The target is a Dabb family protein from Clostridia.

Target sequence: MVKHIILWKLKEEYNTDEVKNGIKEGLEGLMGNIPGLLEISVQTEKLESSTADVMLYSVFEDEAALRGYAVHPSHVEVANSKVRPFTESRYCMDFSE

Starting nanobody, numbered sequentially along the chain: QVQLVESGGGLVQPGGSLRLSCAASGFTGSILGMSWVRQAPGEGFEWVSSILEDGIILDGDSAKGRFTTSRDDAKNTLYLQMSNLQPEDTGVYYCATATLIGRYYVLLSWGQGTQVTVSS

Predicted starting complex, target first:
């Protein structure tokens, strides 16, 4: 199994519940539509000690499924419309179990 | 600018075959993969298949067993060989490319689509 973890910091003017909910609903809505996607969740609530604003947690069958997700038009459309316009920084960690 | 031109659509009887082509040009950045996507009348978009830069093919449920995706790297052309077509396969078939720009921005480019009509 491969895990795909992203931490985002949102642009100050877009750090709103509307934007966070859009990211959550858009990305979690990919479940069942992406081959080999086993789990996907977006954490938008955070403790005061957090330095990031939004976290993606996702699990794929293998690296090929993760690479397929990266090019999948449904995912790319969500990323470009719901995520990238509103994010200031992005840190990604992919690892296998 | 990436340009994508689909061709090969048309009217076919149920059980028939068609081969769709997508000629791609004008690439900037690294191509991560190419996809076929279709839209039936009055419906949303349905992903059909993708081919990754190293040739790995990922098929959607509609493609398994009936459609074959391939690529001619020398011509930058994506193909979809469709067989045993049924009326529910009717729709506009689009080619899309995912191109990596910089470190992690993915640009999605679309063609104009080619119409496939399956009817008796």
């Amino acid at each position: 199994m491969v895990k795909h973890i992203i931490l985002w910091k949102l642009k100050e003017e877009y750090n709103t519940d509307e934007v966070k909910n859009g990211i959550k609903e858009g990305l979690e809505g990919l479940m069942g539509n992406i081959p080999g996607l086993l789990e996907i969740s977006v954490q938008t609530e955070k403790l005061e000690s957090s330095t990031a604003d939004v976290m993606l947690y996702s699990v794929f069958e293998d690296e090929a499924a993760l690479r397929g997700y990266a090019v999948h038009p449904s995912h790319v459309e969500v990323a470009n419309s719901k995520v990238r316009p509103f994010t200031e920084s992005r840190y990604c960690m992919d690892f296998s179990e | 600018q990436v340009q994508l031109v689909e061709s090969g659509g048309g009217l076919v009887q149920p059980g028939g075959s068609l081969r769709l082509s997508c000629a791609a040009s004008g690439f900037t950045g690294s191509i991560l993969g190419m996809s076929w996507v279709r839209q039936a009348p009055g419906e949303g978009f349905e992903w059909v298949s993708s081919i990754l830069e190293d040739g790995i093919i990922l098929d959607g449920d509609s493609a398994k067993g009936r459609f074959t995706t391939s690529r001619d790297d020398a011509k930058n052309t994506l193909y979809l060989q469709m067989s045993n077509l049924q009326p529910e396969d009717t729709g506009v078939y689009y080619c899309a490319t995912a191109t990596l720009i910089g470190r992690y921005y993915v640009l999605l480019s679309w063609g104009q689509g080619t119409q496939v009509t399956v009817s008796s």

All structures and outcomes here are computed predictions, and none has been tested by experiment.

## Candidate 1: S30R and Y105W

With S30R and Y105W, the nanobody is predicted to bind more tightly than the starting design. In CDR3, Y105 rests against target R84, and the larger tryptophan reaches target N80 as well. Position 30, in CDR1, makes no lasting contact as either residue, while binder L52 loses touch with target V71. The broader ring may explain the gain, though neither substitution is tested alone. This candidate becomes the current lead.

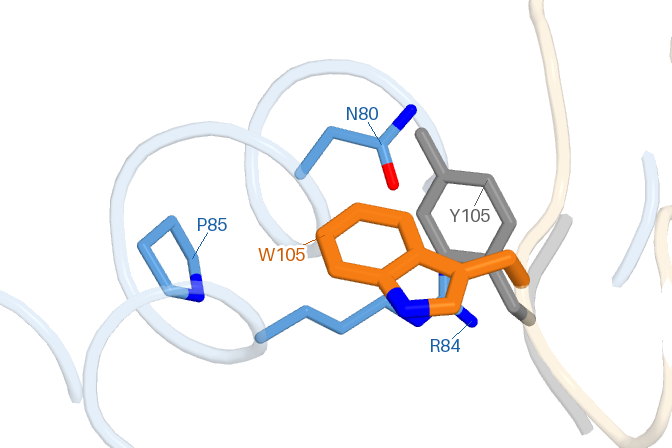
Y105W beside target N80, R84 and P85, with the old side chain gray, the new one orange and target residues blue. Dashes in these pictures mark polar contacts in a single prediction; the description keeps to bonds found in a majority of the models.

## Candidate 2: L58F

L58F gives a much stronger predicted binder than the current lead. Leucine at this CDR2 position meets only target G68, whereas phenylalanine also covers P35, A64 and A65. These small target side chains plausibly leave a shallow surface that suits a flat ring. The binder's V37 and W47 also gain contact with target P73, and its L52 with target G68. L58F is carried forward.

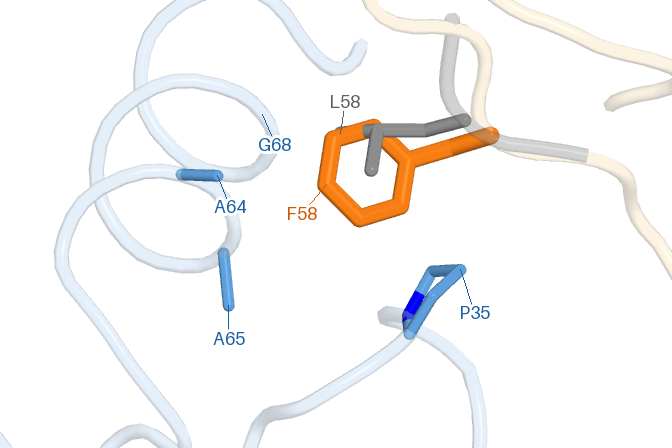
L58F with target P35, A64, A65 and G68.

## Candidate 3: L52W and F58A

Combining L52W and F58A makes predicted binding far worse, and the variant cannot be placed reliably on the target. In the current lead, L52 lies against target R67, G68 and V71, close to the patch under F58. Alanine removes that ring and tryptophan may crowd the neighboring site, but their effects cannot be separated. Both are discarded.

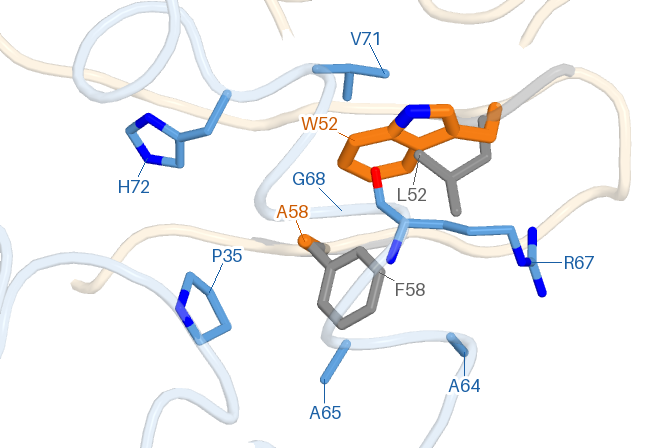
L52W and F58A laid onto the earlier design's pose, near target P35, A64, A65, R67, G68 and V71.

## Candidate 4: L32M and L108E

If L32M and L108E are introduced, binding is expected to weaken. Methionine in CDR1 keeps target V71 and adds A70. In CDR3, L108 spans target P73, V76 and E77, but glutamate retains only V76, and binder W110 loses target P73. An acid probably sits poorly on a nonpolar patch next to another acid, although L32M may contribute. The current lead stands.

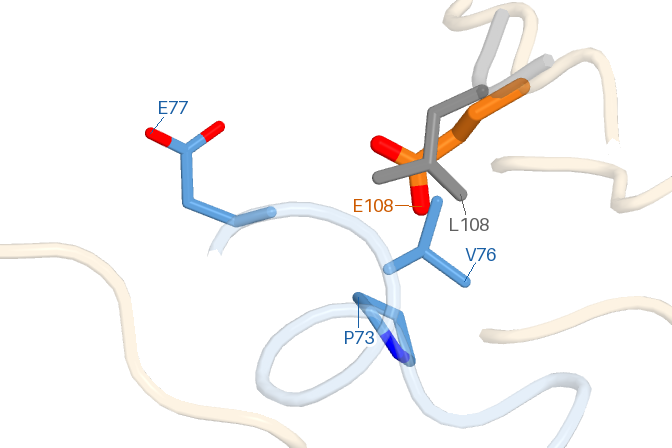
L108E with target P73, V76 and E77.

## Candidate 5: D54T and F58Y

After D54T and F58Y, the modelled interface is much less stable. D54, in CDR2, forms a salt bridge with target R67 that neutral threonine cannot replace. Tyrosine preserves the ring's contacts and adds hydrogen bonds to the target backbone at A64 and A65, while binder L108 loses target E77. The missing charge pair is the likelier cause, and neither substitution is kept.

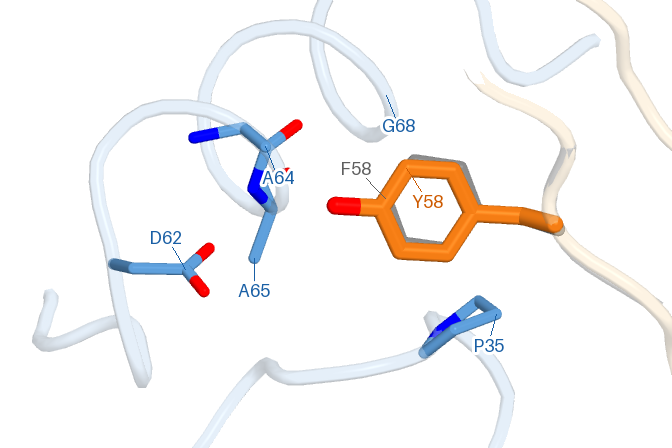
F58Y with target P35, D62, A64, A65 and G68.

## Candidate 6: I56Y

The I56Y variant is predicted to bind far less tightly than the current lead. Isoleucine in CDR2 only grazes target A64 and R67. Tyrosine settles more firmly against A64, and binder L108 loses target E77. These small shifts do not explain so large a penalty; perhaps the loop depends on isoleucine for its shape. I56 stays.

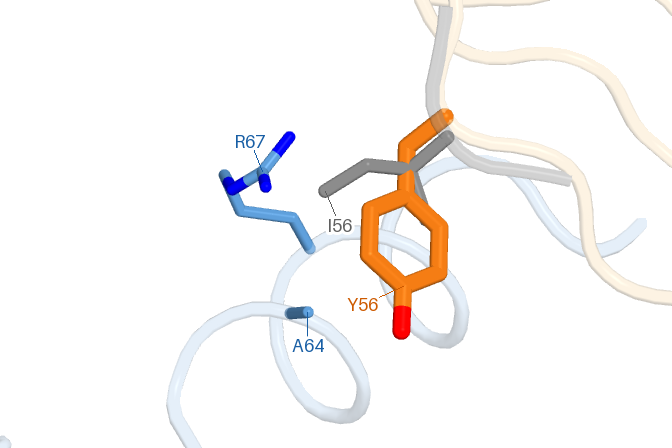
I56Y with target A64 and R67.

## Candidate 7: G33A and W105Y

G33A with W105Y yields a weaker predicted binder. The added methyl group in CDR1 turns a glancing contact with target V71 into a closer one. Meanwhile, restoring tyrosine at 105 replaces firm contact with target R84 by a light touch on N80 and R84. This agrees with candidate 1 in suggesting a preference for tryptophan, though losing glycine could also cost something. The pair is rejected.

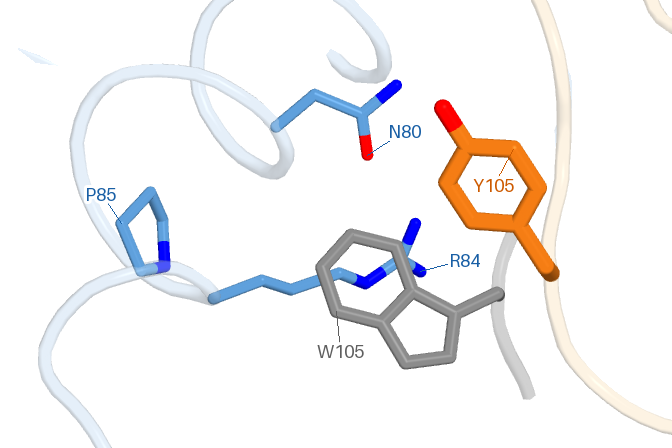
W105Y with target N80, R84 and P85.

## Candidate 8: I101V and L107D

With I101V and L107D, both in CDR3, predicted binding improves. Neither original side chain holds a lasting contact with the target. Valine now brushes target R84, and aspartate forms a salt bridge with it. Placing a negative charge beside this loop arginine is the most plausible source of the gain, although the substitutions are not tested separately. Both enter the current lead.

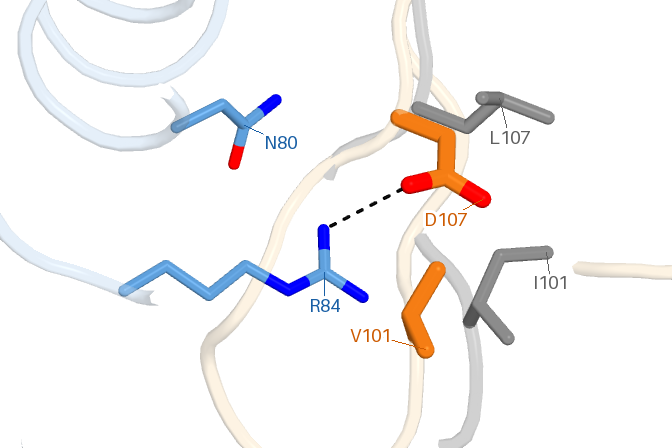
L107D and I101V with target N80 and R84.

## Candidate 9: I56L and A98V

Introducing I56L and A98V is expected to impair binding severely. Leucine moves closer to target A64, and valine in CDR3 extends alanine's contact with target V71 to V76. However, the salt bridge between binder D107 and target R84 disappears. Extra bulk at 98 may displace CDR3, or position 56 may again resist change, as in candidate 6. Neither substitution is retained.

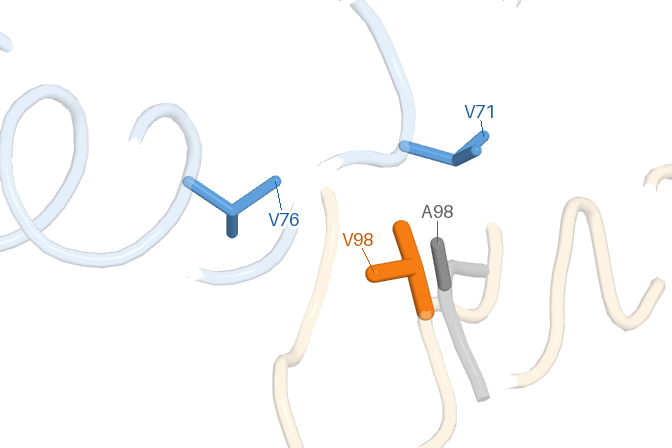
A98V with target V71 and V76.

## Candidate 10: S50F

S50F leaves the modelled interface far less stable. The small CDR2 serine lies just within reach of target V71 and P73, whereas phenylalanine presses against G68, V71 and H72. Binder L32 gains target V71, but binder S35 and W47 lose target P73, and L52 loses target G68. The ring seems to wedge existing contacts apart, so serine stays.

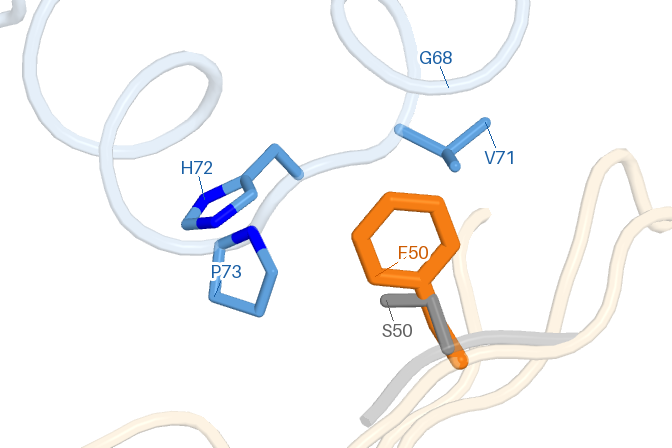
S50F with target G68, V71, H72 and P73.

## Candidate 11: M34E and I57V

The variant carrying M34E and I57V is predicted to bind about as tightly as the current lead. Neither position 34 in CDR1 nor 57 in CDR2 engages the target before or after, which probably explains the tolerance. Binder L52 loses target G68 without evident cost. The lead is unchanged.

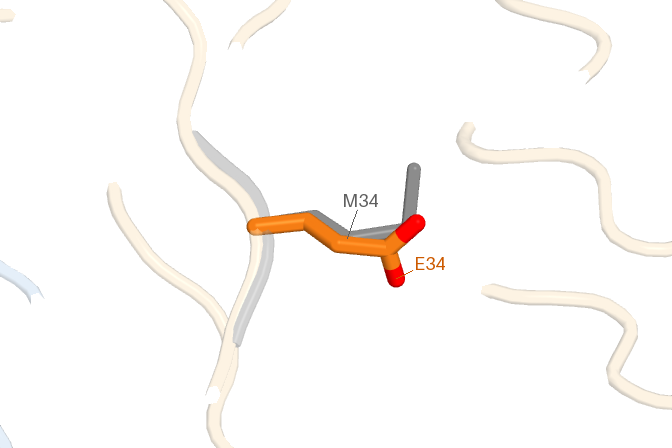
M34E, with no target residue close enough to draw.

## Candidate 12: V106P and D107F

V106P with D107F produces a much weaker predicted binder. V106 sits against target V76 and makes a backbone hydrogen bond to target N80. Proline, which lacks an amide hydrogen and constrains the backbone, loses that bond and only skims the surface. Phenylalanine gives up the salt bridge to target R84 and finds no other partner. Binder Y104 also loses target R90, suggesting a wider disturbance of CDR3. Both substitutions are dropped.

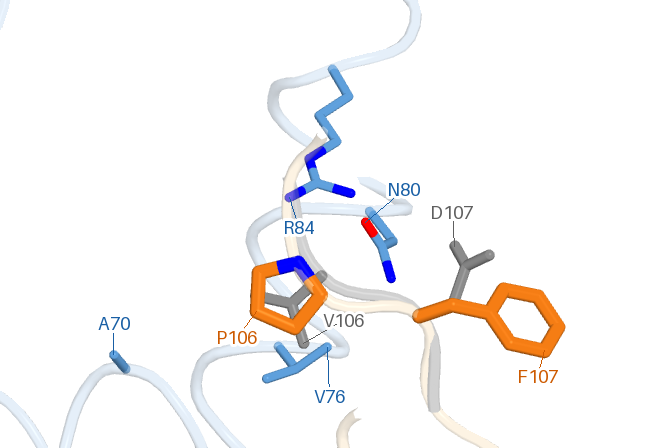
V106P and D107F with target A70, V76, N80 and R84.

## Candidate 13: V106T

With V106T, predicted binding is about the same. Threonine has nearly the branched shape of valine, and it preserves both the contact with target V76 and the backbone hydrogen bond to target N80. Together with candidate 12, this suggests that shape and backbone geometry matter more here than a wholly nonpolar side chain. The current lead keeps valine.

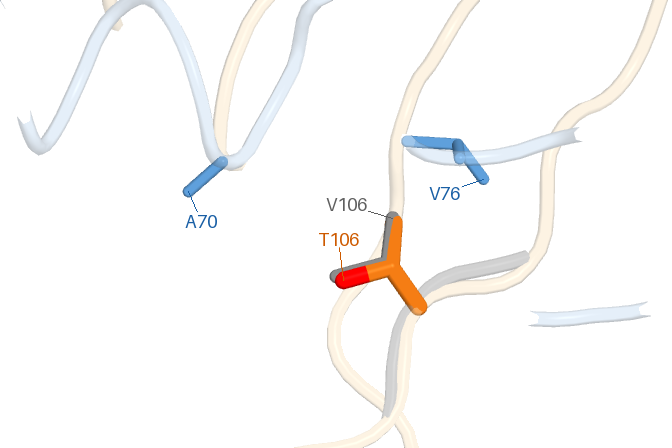
V106T with target A70 and V76.

## Candidate 14: V101T and G102S

If V101T and G102S are introduced, little change in binding is expected. Threonine loses valine's faint contact with target R84, and position 102 stays clear of the target as either residue. This stretch of CDR3 appears to contribute little directly, which supports D107 as the main source of the gain in candidate 8. Neither substitution is adopted.

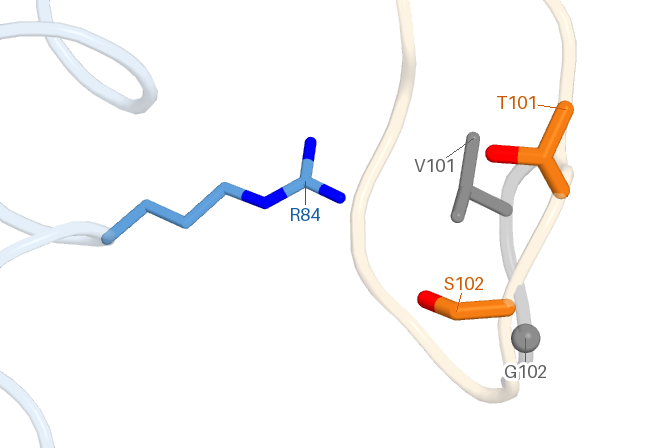
V101T and G102S with target R84.

## Candidate 15: Y104H and L108K

After Y104H and L108K, the predicted interface is considerably less stable. Histidine fails to keep tyrosine's contact with R90, on a target strand. Lysine retains target V76 and forms a salt bridge to E77, but gives up P73. Binder W110 also loses target P73, and the bridge from D107 to target R84 breaks. A complementary charge apparently cannot repay these losses, though either substitution could be responsible. The current lead stands.

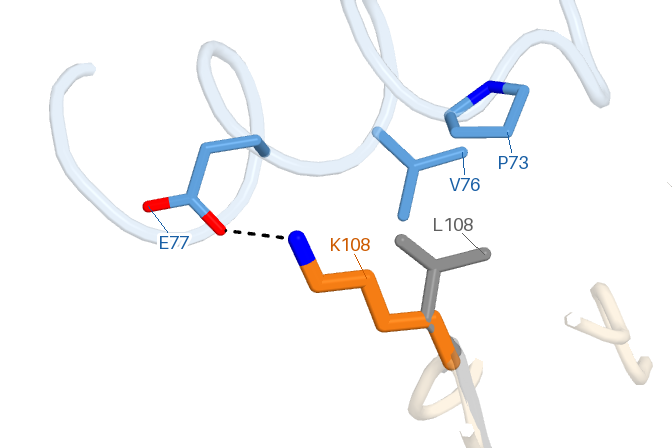
L108K with target P73, V76 and E77.

## Candidate 16: G33L and F58A

The G33L and F58A variant is predicted to bind far less tightly, with no dependable binding arrangement. Leucine needs room where glycine just reaches target V71, and alanine removes the ring covering target P35, A64, A65 and G68. F58A also appears in candidate 3, which behaves similarly. That points to the ring's importance without isolating it. Both substitutions are discarded.

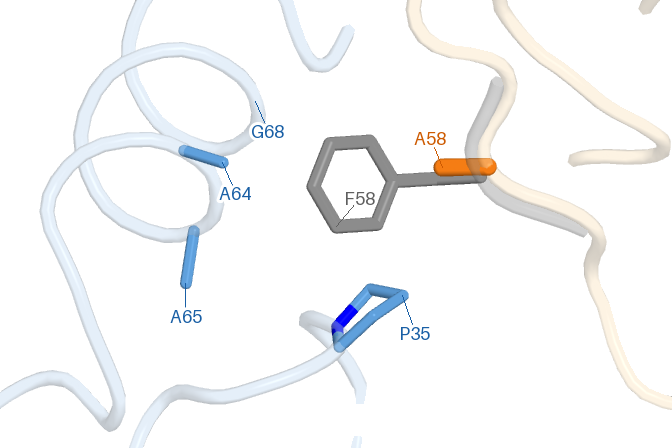
F58A laid onto the earlier design's pose, with target P35, A64, A65 and G68.

## Candidate 17: D59Q

D59Q gives a predicted binder comparable to the current lead. The CDR2 aspartate has only a marginal contact with target P35, and glutamine has none that lasts. Unlike D54 and D107, this acid forms no salt bridge with the target, so its charge is probably dispensable. The lead is unchanged.

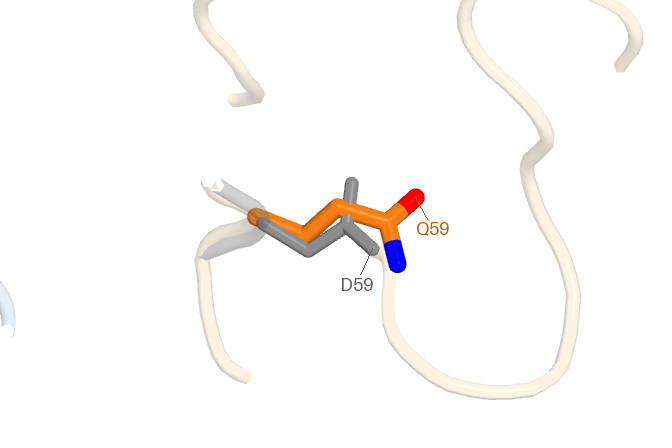
D59Q, with no target residue close enough to draw.

## Candidate 18: F58Y

With F58Y alone, predicted binding stays about level. The ring still covers target P35, A64 and G68, and the hydroxyl hydrogen bonds to the backbone of A64 and A65, while binder L52 loses target V71. The new bonds may merely offset the cost of stripping water from the hydroxyl. Although the lead has changed since candidate 5, this result implicates D54T in that earlier decline. Phenylalanine is retained.

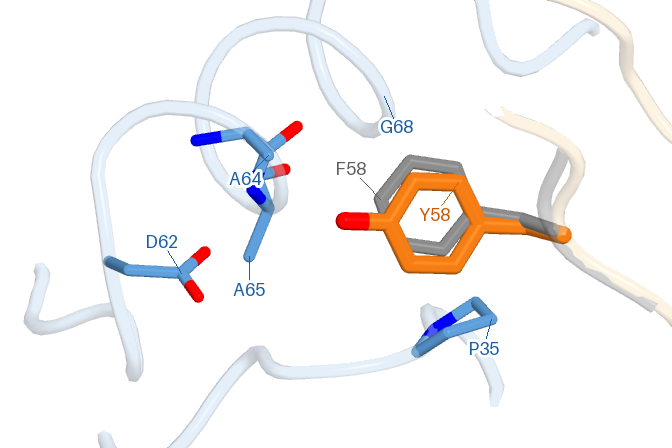
F58Y with target P35, D62, A64, A65 and G68.

## Candidate 19: S35M

Introducing S35M is expected to leave binding essentially unchanged. Methionine in CDR1 keeps serine's contact with target P73 and adds V71, which binder L32 also gains. In exchange, binder V37 and W110 lose target P73, and L52 loses target V71. Gains and losses appear to cancel, and the substitution is not adopted.

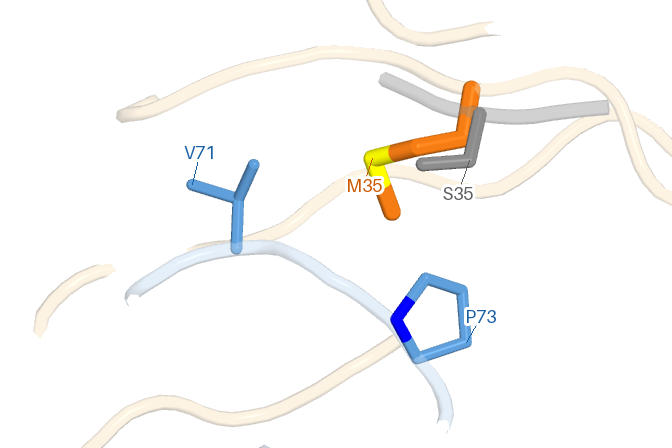
S35M with target V71 and P73.

## What the target favors

The best design is candidate 8, which carries S30R, L58F, I101V, Y105W and L107D and is predicted to bind far better than the starting nanobody.

Final sequence: QVQLVESGGGLVQPGGSLRLSCAASGFTGRILGMSWVRQAPGEGFEWVSSILEDGIIFDGDSAKGRFTTSRDDAKNTLYLQMSNLQPEDTGVYYCATATLVGRYWVDLSWGQGTQVTVSS

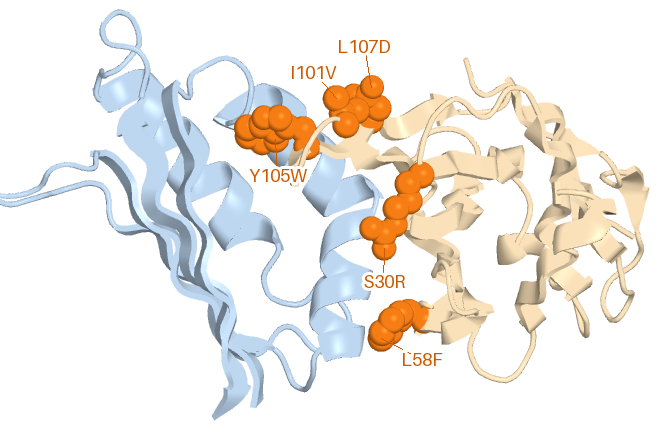
The whole final complex, with the target pale blue, the binder pale orange and side chains that differ from the start as orange spheres.

The predictions favor an aromatic ring, phenylalanine or tyrosine, at binder position 58, covering target P35, A64, A65 and G68. They also favor acids at binder positions 54 and 107, paired with target R67 and R84. In CDR3, the preferred arrangement has tryptophan at 105 against target V83 and R84, tyrosine at 104 against target R90, and valine or threonine at 106, with its backbone bonded to target N80.

Between these sites lies a largely nonpolar target surface formed by V71, P73 and V76. The binder meets it with L52, A98, L108 and S35, supported by framework residues V37, W47 and W110.

The predictions argue against a large ring at binder position 50 and against replacing I56 with tyrosine. With less certainty, because the substitutions come in pairs, they also disfavor added bulk at 33, 52 or 98, alanine at 58, proline at 106 and either charge at 108. Extra contact tends to be favored only when it leaves the existing packing and salt bridges in place.